Client: The target is the type III secretion chaperone SycN: MDLQTQRSLEEFLRLSDLCPVRVEARMEFSLPPFRLYIEYTQGRMLLSLARQVEACRRFSTLKALLGHCHPASTQGVALRAYVVGDQQMLSGALVPGSSVTQWIECLKYMRRLLERHAGDRQ

The starting minibinder is: NRKEEIIENKILFAEFLRKYSAKERKIMKEAYLNGSSLQSRVFTKKSIEIVFDVADEAEKKGMTEDEAVALLLKRLAQ

In silico complex, binder last:
């Protein structure tokens, strides 16, 4: 990982109130009720956000989230929604050359979607 | 049960792909094929190709949703 990429990752983490011991190409953070995964590979930043969802609501939640993964709704970031066990996943791949500001906005949007759609409804 | 869960992910994704235009699906396919290894627990590159190809074929041939799902399951089993 080059120095400019490392500096950008450090800035992103600082602005997001995440404090790793060491910046690495693959990092994981607890952001209750979420778990955040950060991967930087082949010049691209990938953000993944996971939240536990009740077994009976996993696929209805997935169906709702898929409706918001349209490229026009995400400023050109292709969001991916999928379920692994009891975890509802969203993954967003940032285009090469994207800014730290774009990374922050992508994460905010992903959190908002999971908050809105992944949870108990009565 | 895990195999059924993975298949359901793909069926629901294929269903929503049919709501998009062919141009939009082309953009989405490129993004999914260049995605992280984290999504590979559900979507391999081969299965991504299959899901998008089935969506394109279903649109071209005017398939019903049931026909498209049947085609998808056949292609995924190969």
């Amino acid at each position: 990982m080059d120095l400019q990429t490392q500096r950008s990752l450090e800035e992103f983490l600082r602005l997001s109130d995440l404090c790793p011991v060491r910046v690495e190409a693959r990092m994981e953070f607890s952001l209750p009720p979420f778990r955040l995964y950060i991967e930087y590979t082949q010049g691209r930043m990938l953000l993944s956000l996971a939240r536990q969802v009740e077994a009976c609501r996993r696929f209805s939640t997935l169906k709702a989230l898929l409706g918001h993964c349209h490229p026009a709704s995400t400023q050109g970031v292709a969001l991916r929604a999928y379920v692994v066990g009891d975890q509802q996943m969203l993954s967003g791949a940032l285009v090469p050359g994207s800014s730290v500001t774009q990374w922050i906005e992508c994460l905010k949007y992903m959190r908002r979607l999971l908050e809105r759609h992944a949870g108990d409804r009565q | 049960n895990r195999k059924e869960e993975i298949i359901e992910n793909k069926i629901l994704f294929a269903e929503f792909l049919r709501k998009y235009s062919a141009k939009e699906r082309k953009i989405m396919k490129e993004a999914y094929l260049n995605g992280s290894s984290l999504q590979s627990r559900v979507f391999t590159k081969k299965s991504i190709e299959i899901v998008f190809d089935v969506a394109d074929e279903a649109e071209k041939k005017g398939m019903t949703e049931d026909e498209a799902v049947a085609l998808l399951l056949k292609r995924l089993a190969q």

Consultant: All structures and binding effects here are computed, and only experiments could confirm them.

Client: How does Tyr20Leu fare, in a binder loop resting against target His70?

Consultant: Predicted binding is much stronger, so this becomes the baseline for further mutations. Leucine keeps the His70 contact, while binder Phe16 also reaches His70 and binder Glu15 gains a salt bridge to target Lys63. Some other contacts disappear, but the smaller side chain may let its neighbors settle better.

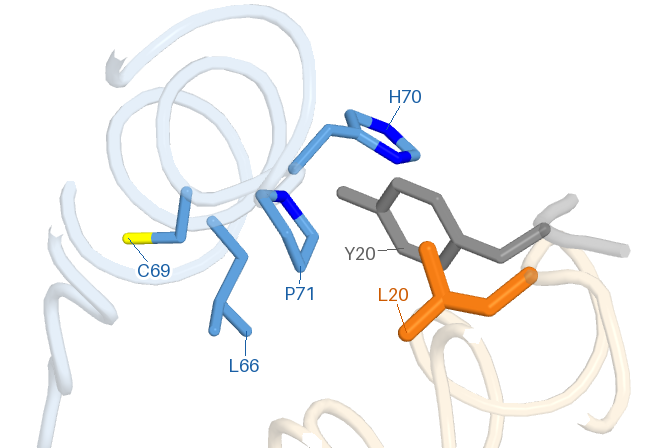
Tyr20Leu, old side chain gray and new orange, with target Leu66, Cys69, His70 and Pro71 in blue. Dashes in these pictures mark polar contacts in a single prediction; the description keeps to bonds found in a majority of the models.

Client: What about Glu8Ile with Val42Leu? Glu8, in helix 1, lies against target Phe59; Val42, in helix 3, grazes target Tyr82, Val83 and Val84.

Consultant: The design comes out behind in the prediction. Ile8 still meets Phe59, and Leu42 leans on Tyr82. These reasonable-looking contacts don't explain the decline, and neither mutation can be singled out.

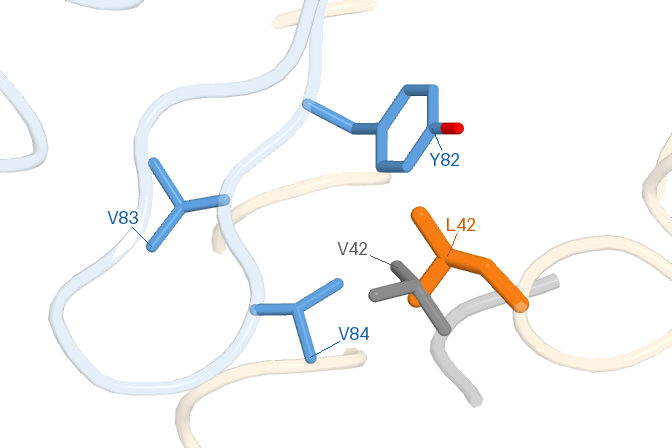
Val42Leu beside target Tyr82, Val83 and Val84.

Client: And Val42Trp alone, at that same light contact?

Consultant: The modelled interface deteriorates sharply. Tryptophan engages target Tyr82 and Val83, but contacts with target His70 and Pro71 are lost elsewhere. Its bulk may disturb how the binder sits, so Val42 stays.

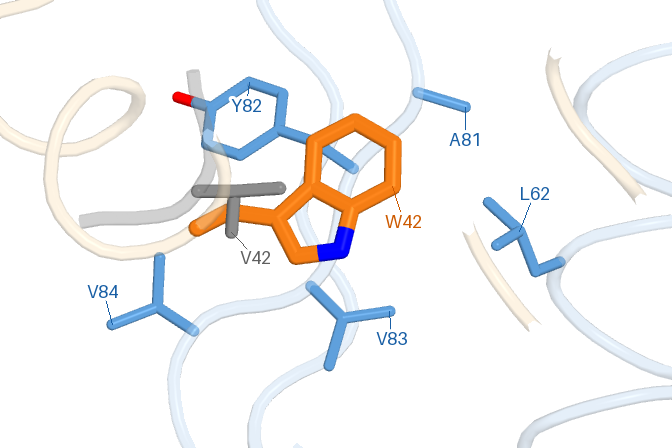
Val42Trp with target Leu62 and Ala81 through Val84.

Client: Helix 3 also carries Leu38, against target Tyr37 and Met89, and Gln39, which hydrogen-bonds to target Arg80 and touches Tyr82. What do Leu38Phe and Gln39Asp do?

Consultant: Together they weaken predicted binding. Phe38 finds no lasting partner, and Asp39 hydrogen-bonds to Tyr82 instead of Arg80. Losing either leucine's fit or glutamine's reach could be responsible.

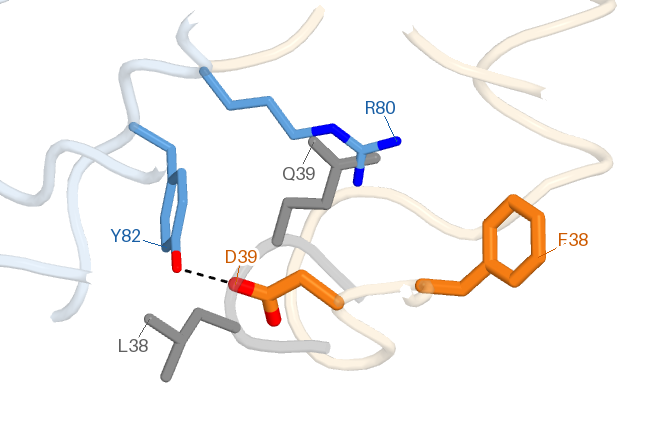
Leu38Phe and Gln39Asp near target Arg80 and Tyr82, with the old binder overlaid on the new pose.

Client: Binder Phe16 sits against target Leu66, Cys69 and His70. What happens with Phe16Lys?

Consultant: It is predicted to be severely damaging, and the binder can no longer be placed reliably. This largely nonpolar patch probably suits an aromatic ring far better than a charge that prefers water.

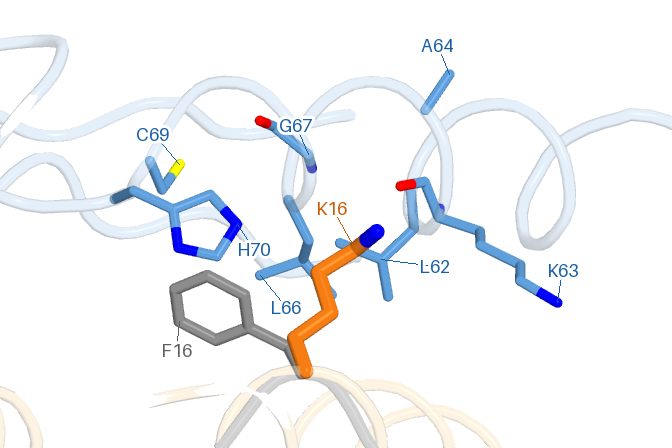
Phe16Lys overlaid on the earlier pose, near target Leu66, Cys69 and His70.

Client: And Phe43Leu, in a binder loop that only brushes target Tyr82?

Consultant: That falls far behind in the prediction. Leu43 has no stable contact, the binder shifts, and its Glu24 and Ile27 leave target Pro71. The ring may help position the binder more than its light contact suggests.

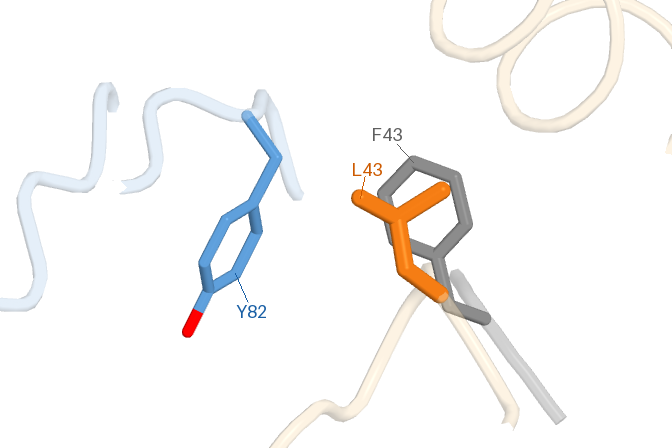
Phe43Leu with target Tyr82.

Client: In helix 2, Met28 rests on target Pro71. How about Met28Leu?

Consultant: Predicted binding is much weaker. Leucine loses Pro71 and only skims target Cys69 and Leu79. Both side chains are hydrophobic, so methionine's longer, unbranched shape is probably what matters.

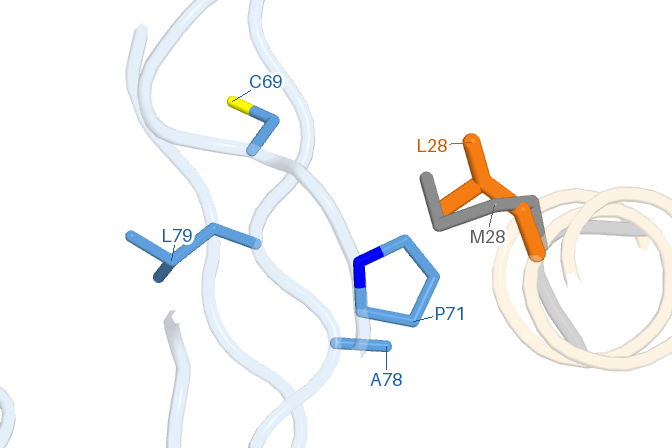
Met28Leu among target Cys69, Pro71, Ala78 and Leu79.

Client: What if Gln39Ala removes the side chain that hydrogen-bonds to target Arg80?

Consultant: It is predicted to be tolerated, with little change, and the baseline keeps Gln39. Alanine touches target Arg80 and Tyr82, while binder Ser36 gains hydrogen bonds to target Glu39 and Ser48. These may offset the lost bond.

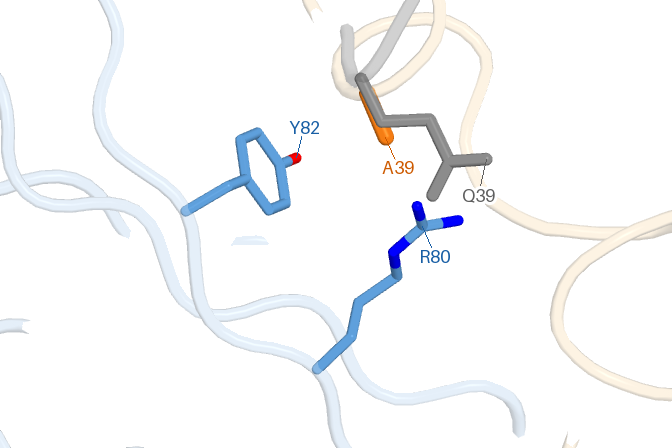
Gln39Ala beside target Arg80 and Tyr82.

Client: How do Glu8Met and Phe13Ile fare in helix 1? Glu8 contacts target Phe59, while Phe13 hardly reaches target Leu66.

Consultant: The modelled interface improves, and both mutations join the baseline. Met8 keeps the Phe59 contact, and Ile13 now sits against Leu66. A nonpolar partner for the ring and a closer fit at Leu66 could each help, but their contributions can't be separated.

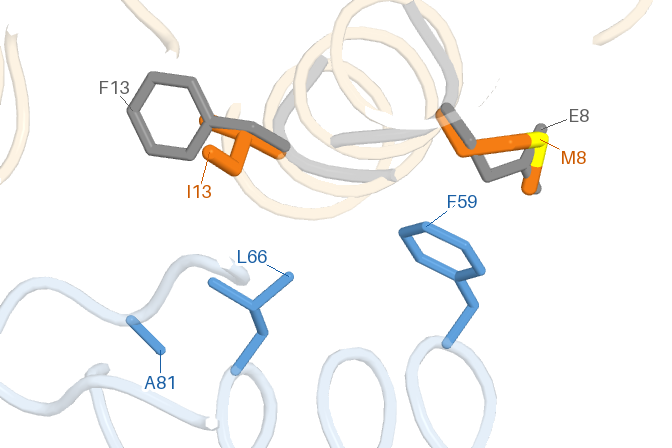
Glu8Met and Phe13Ile with target Phe59, Leu66 and Ala81.

Client: What about Met8Tyr with Arg41Tyr? The current residues touch target Phe59 and Val84, respectively.

Consultant: The prediction puts this design behind the baseline. Each tyrosine keeps its predecessor's partner, so the contacts offer no explanation. Perhaps one or both sites prefer a flexible chain.

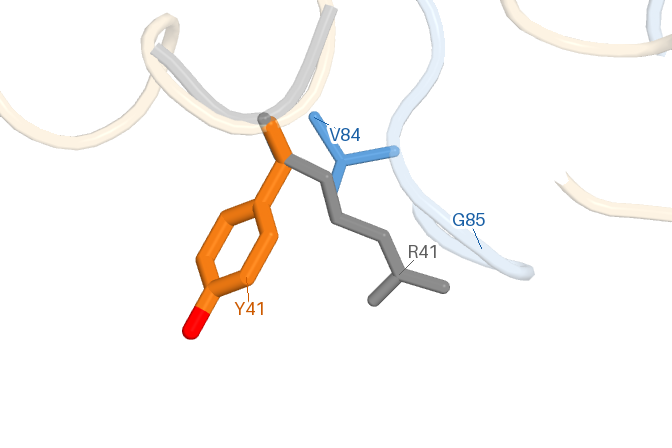
Arg41Tyr near target Val84 and Gly85.

Client: And Lys19Gln with Ala31Trp? Lys19 just grazes target His70, as Ala31 does target Ala78 and Arg80.

Consultant: Predicted binding is about the same, and neither is carried forward. Gln19 has no persistent contact. Trp31 lies against target Pro71 and Ala78, and its backbone hydrogen-bonds to Arg80, but binder Gln39 loses its own bond there. Gains and losses may cancel.

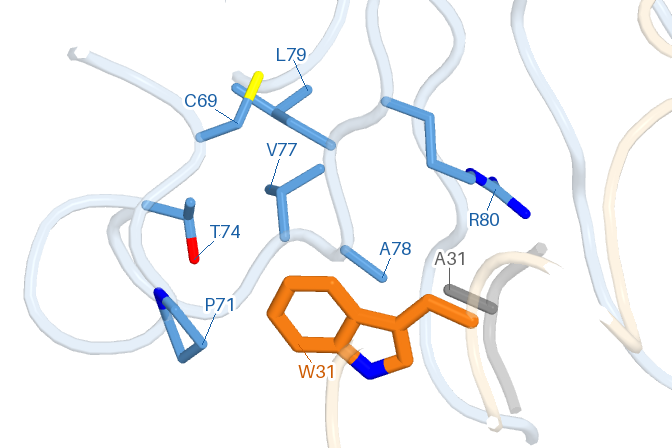
Ala31Trp near target Pro71, Ala78 and Arg80.

Client: Binder Tyr32 leans on target Arg80, the hydrogen-bond partner of binder Gln39. What follows from Tyr32Arg plus Gln39Arg?

Consultant: Predicted binding drops steeply, and no dependable bound arrangement emerges. Two added positive charges beside Arg80 plausibly repel it, though losing the tyrosine ring may also matter.

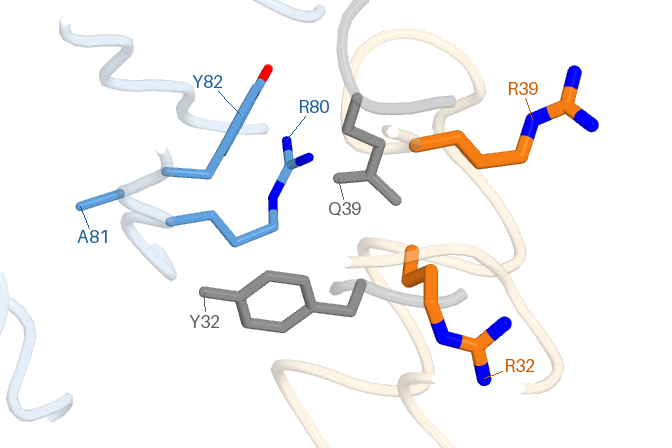
Tyr32Arg and Gln39Arg overlaid on the earlier pose, near target Arg80, Ala81 and Tyr82.

Client: And Tyr32Ser alone, at that same Arg80 contact?

Consultant: It is predicted to be damaging. Serine scarcely reaches target Arg80, which suggests that the ring's broad surface supports the arginine in a way a small polar group cannot.

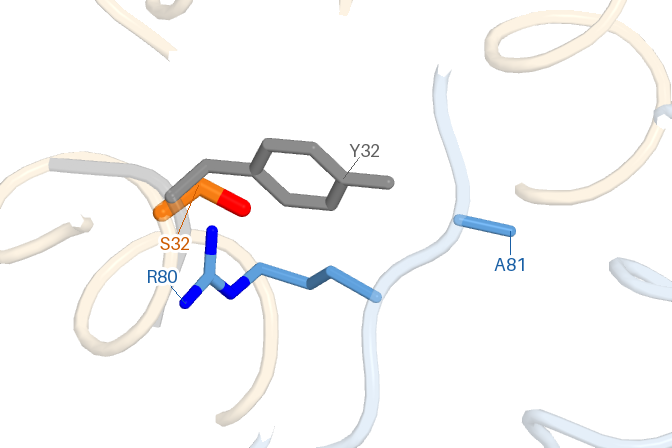
Tyr32Ser with target Arg80 and Ala81.

Client: Binder Glu5 forms a salt bridge with target Arg58, touches Phe59 and Val84, and hydrogen-bonds to the Gly85 backbone. What does Glu5Ile do?

Consultant: It comes out roughly level in the prediction, so Glu5 stays. Isoleucine nestles against target Arg58, Val83 and Gly85, apparently making up for the polar bonds through nonpolar contact.

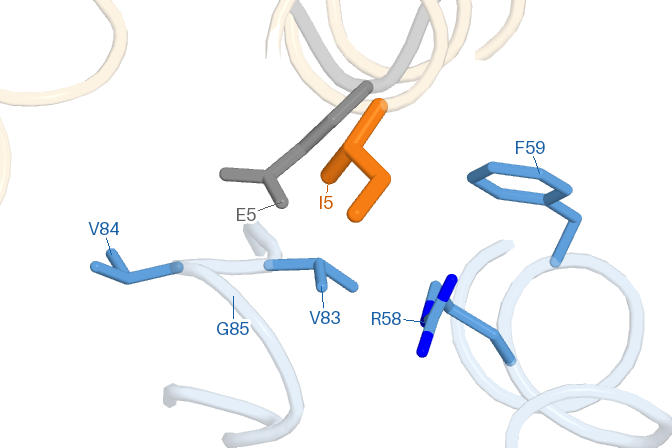
Glu5Ile among target Arg58, Phe59 and Val83 through Gly85.

Client: What about Lys23Ser and Asn34Glu in helix 2? Lys23 has no regular target partner, and Asn34 brushes target Arg44 and Leu46.

Consultant: Predicted binding hardly changes, and the baseline stands. Ser23 remains unengaged, while Glu34 forms salt bridges with target Arg44 and Arg80. The cost of drawing those charges away from water may offset their attraction.

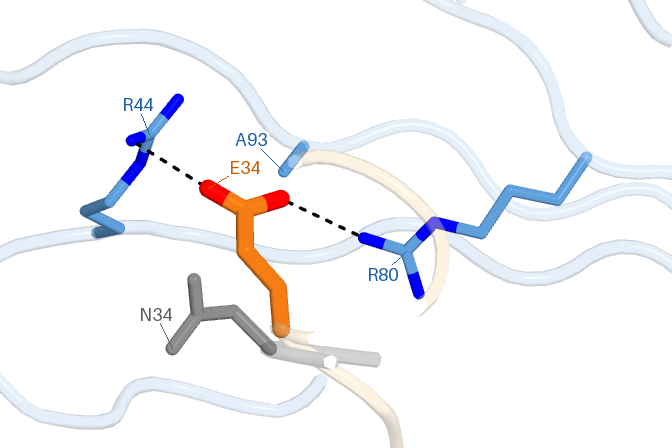
Asn34Glu with target Arg44, Arg80 and Ala93.

Client: And Asn9Phe with Asn34Tyr? Asn9 touches target Val83 and hydrogen-bonds to its backbone; Asn34 has only those light contacts.

Consultant: The modelled interface deteriorates. The binder sits differently, with Phe9 making no consistent contact and Tyr34 only skimming target Leu46 and Arg80. Phenylalanine's side chain cannot supply that hydrogen bond, a plausible cause, although either mutation could contribute.

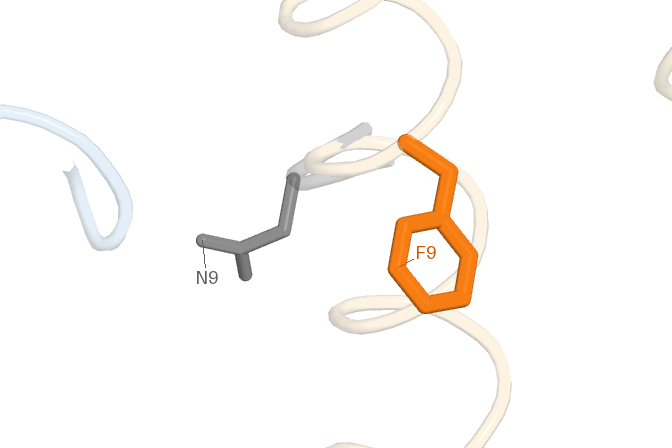
Asn9Phe, with the old binder overlaid on the new pose and no target residue near enough to draw.

Client: Which design ranks highest overall?

Consultant: The one carrying Glu8Met, Phe13Ile and Tyr20Leu, with a confidently modelled interface and much stronger predicted binding than the start: NRKEEIIMNKILIAEFLRKLSAKERKIMKEAYLNGSSLQSRVFTKKSIEIVFDVADEAEKKGMTEDEAVALLLKRLAQ

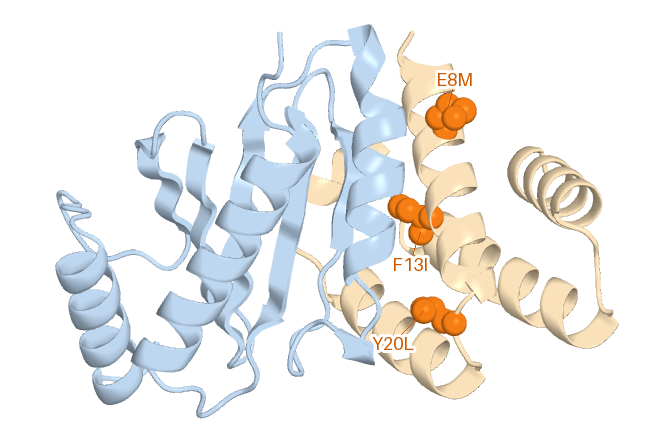
The final complex, target pale blue and binder pale orange, with Met8, Ile13 and Leu20 as orange spheres.

Client: So what does SycN want from a binder?

Consultant: The predictions favor well-fitted nonpolar side chains along the target surface from Phe59 to Pro71: binder Phe16, a compact Leu20, a flexible Met28, and Met8 with Ile13 as a pair. Along the target strand, they favor the binder's aromatic Tyr32 and Phe43, facing Arg80 and Tyr82. Binder Asn9 and Leu38 also look worth keeping, though that evidence comes from paired mutations.

They disfavor lysine at binder position 16, arginines together at 32 and 39, great bulk at 42, and leucine at 28 or 43. Positions 5 and 39 tolerate isoleucine and alanine, respectively, and extra salt bridges from position 34 bring no evident gain. Overall, the predictions favor matching the target's shape over adding polar bonds.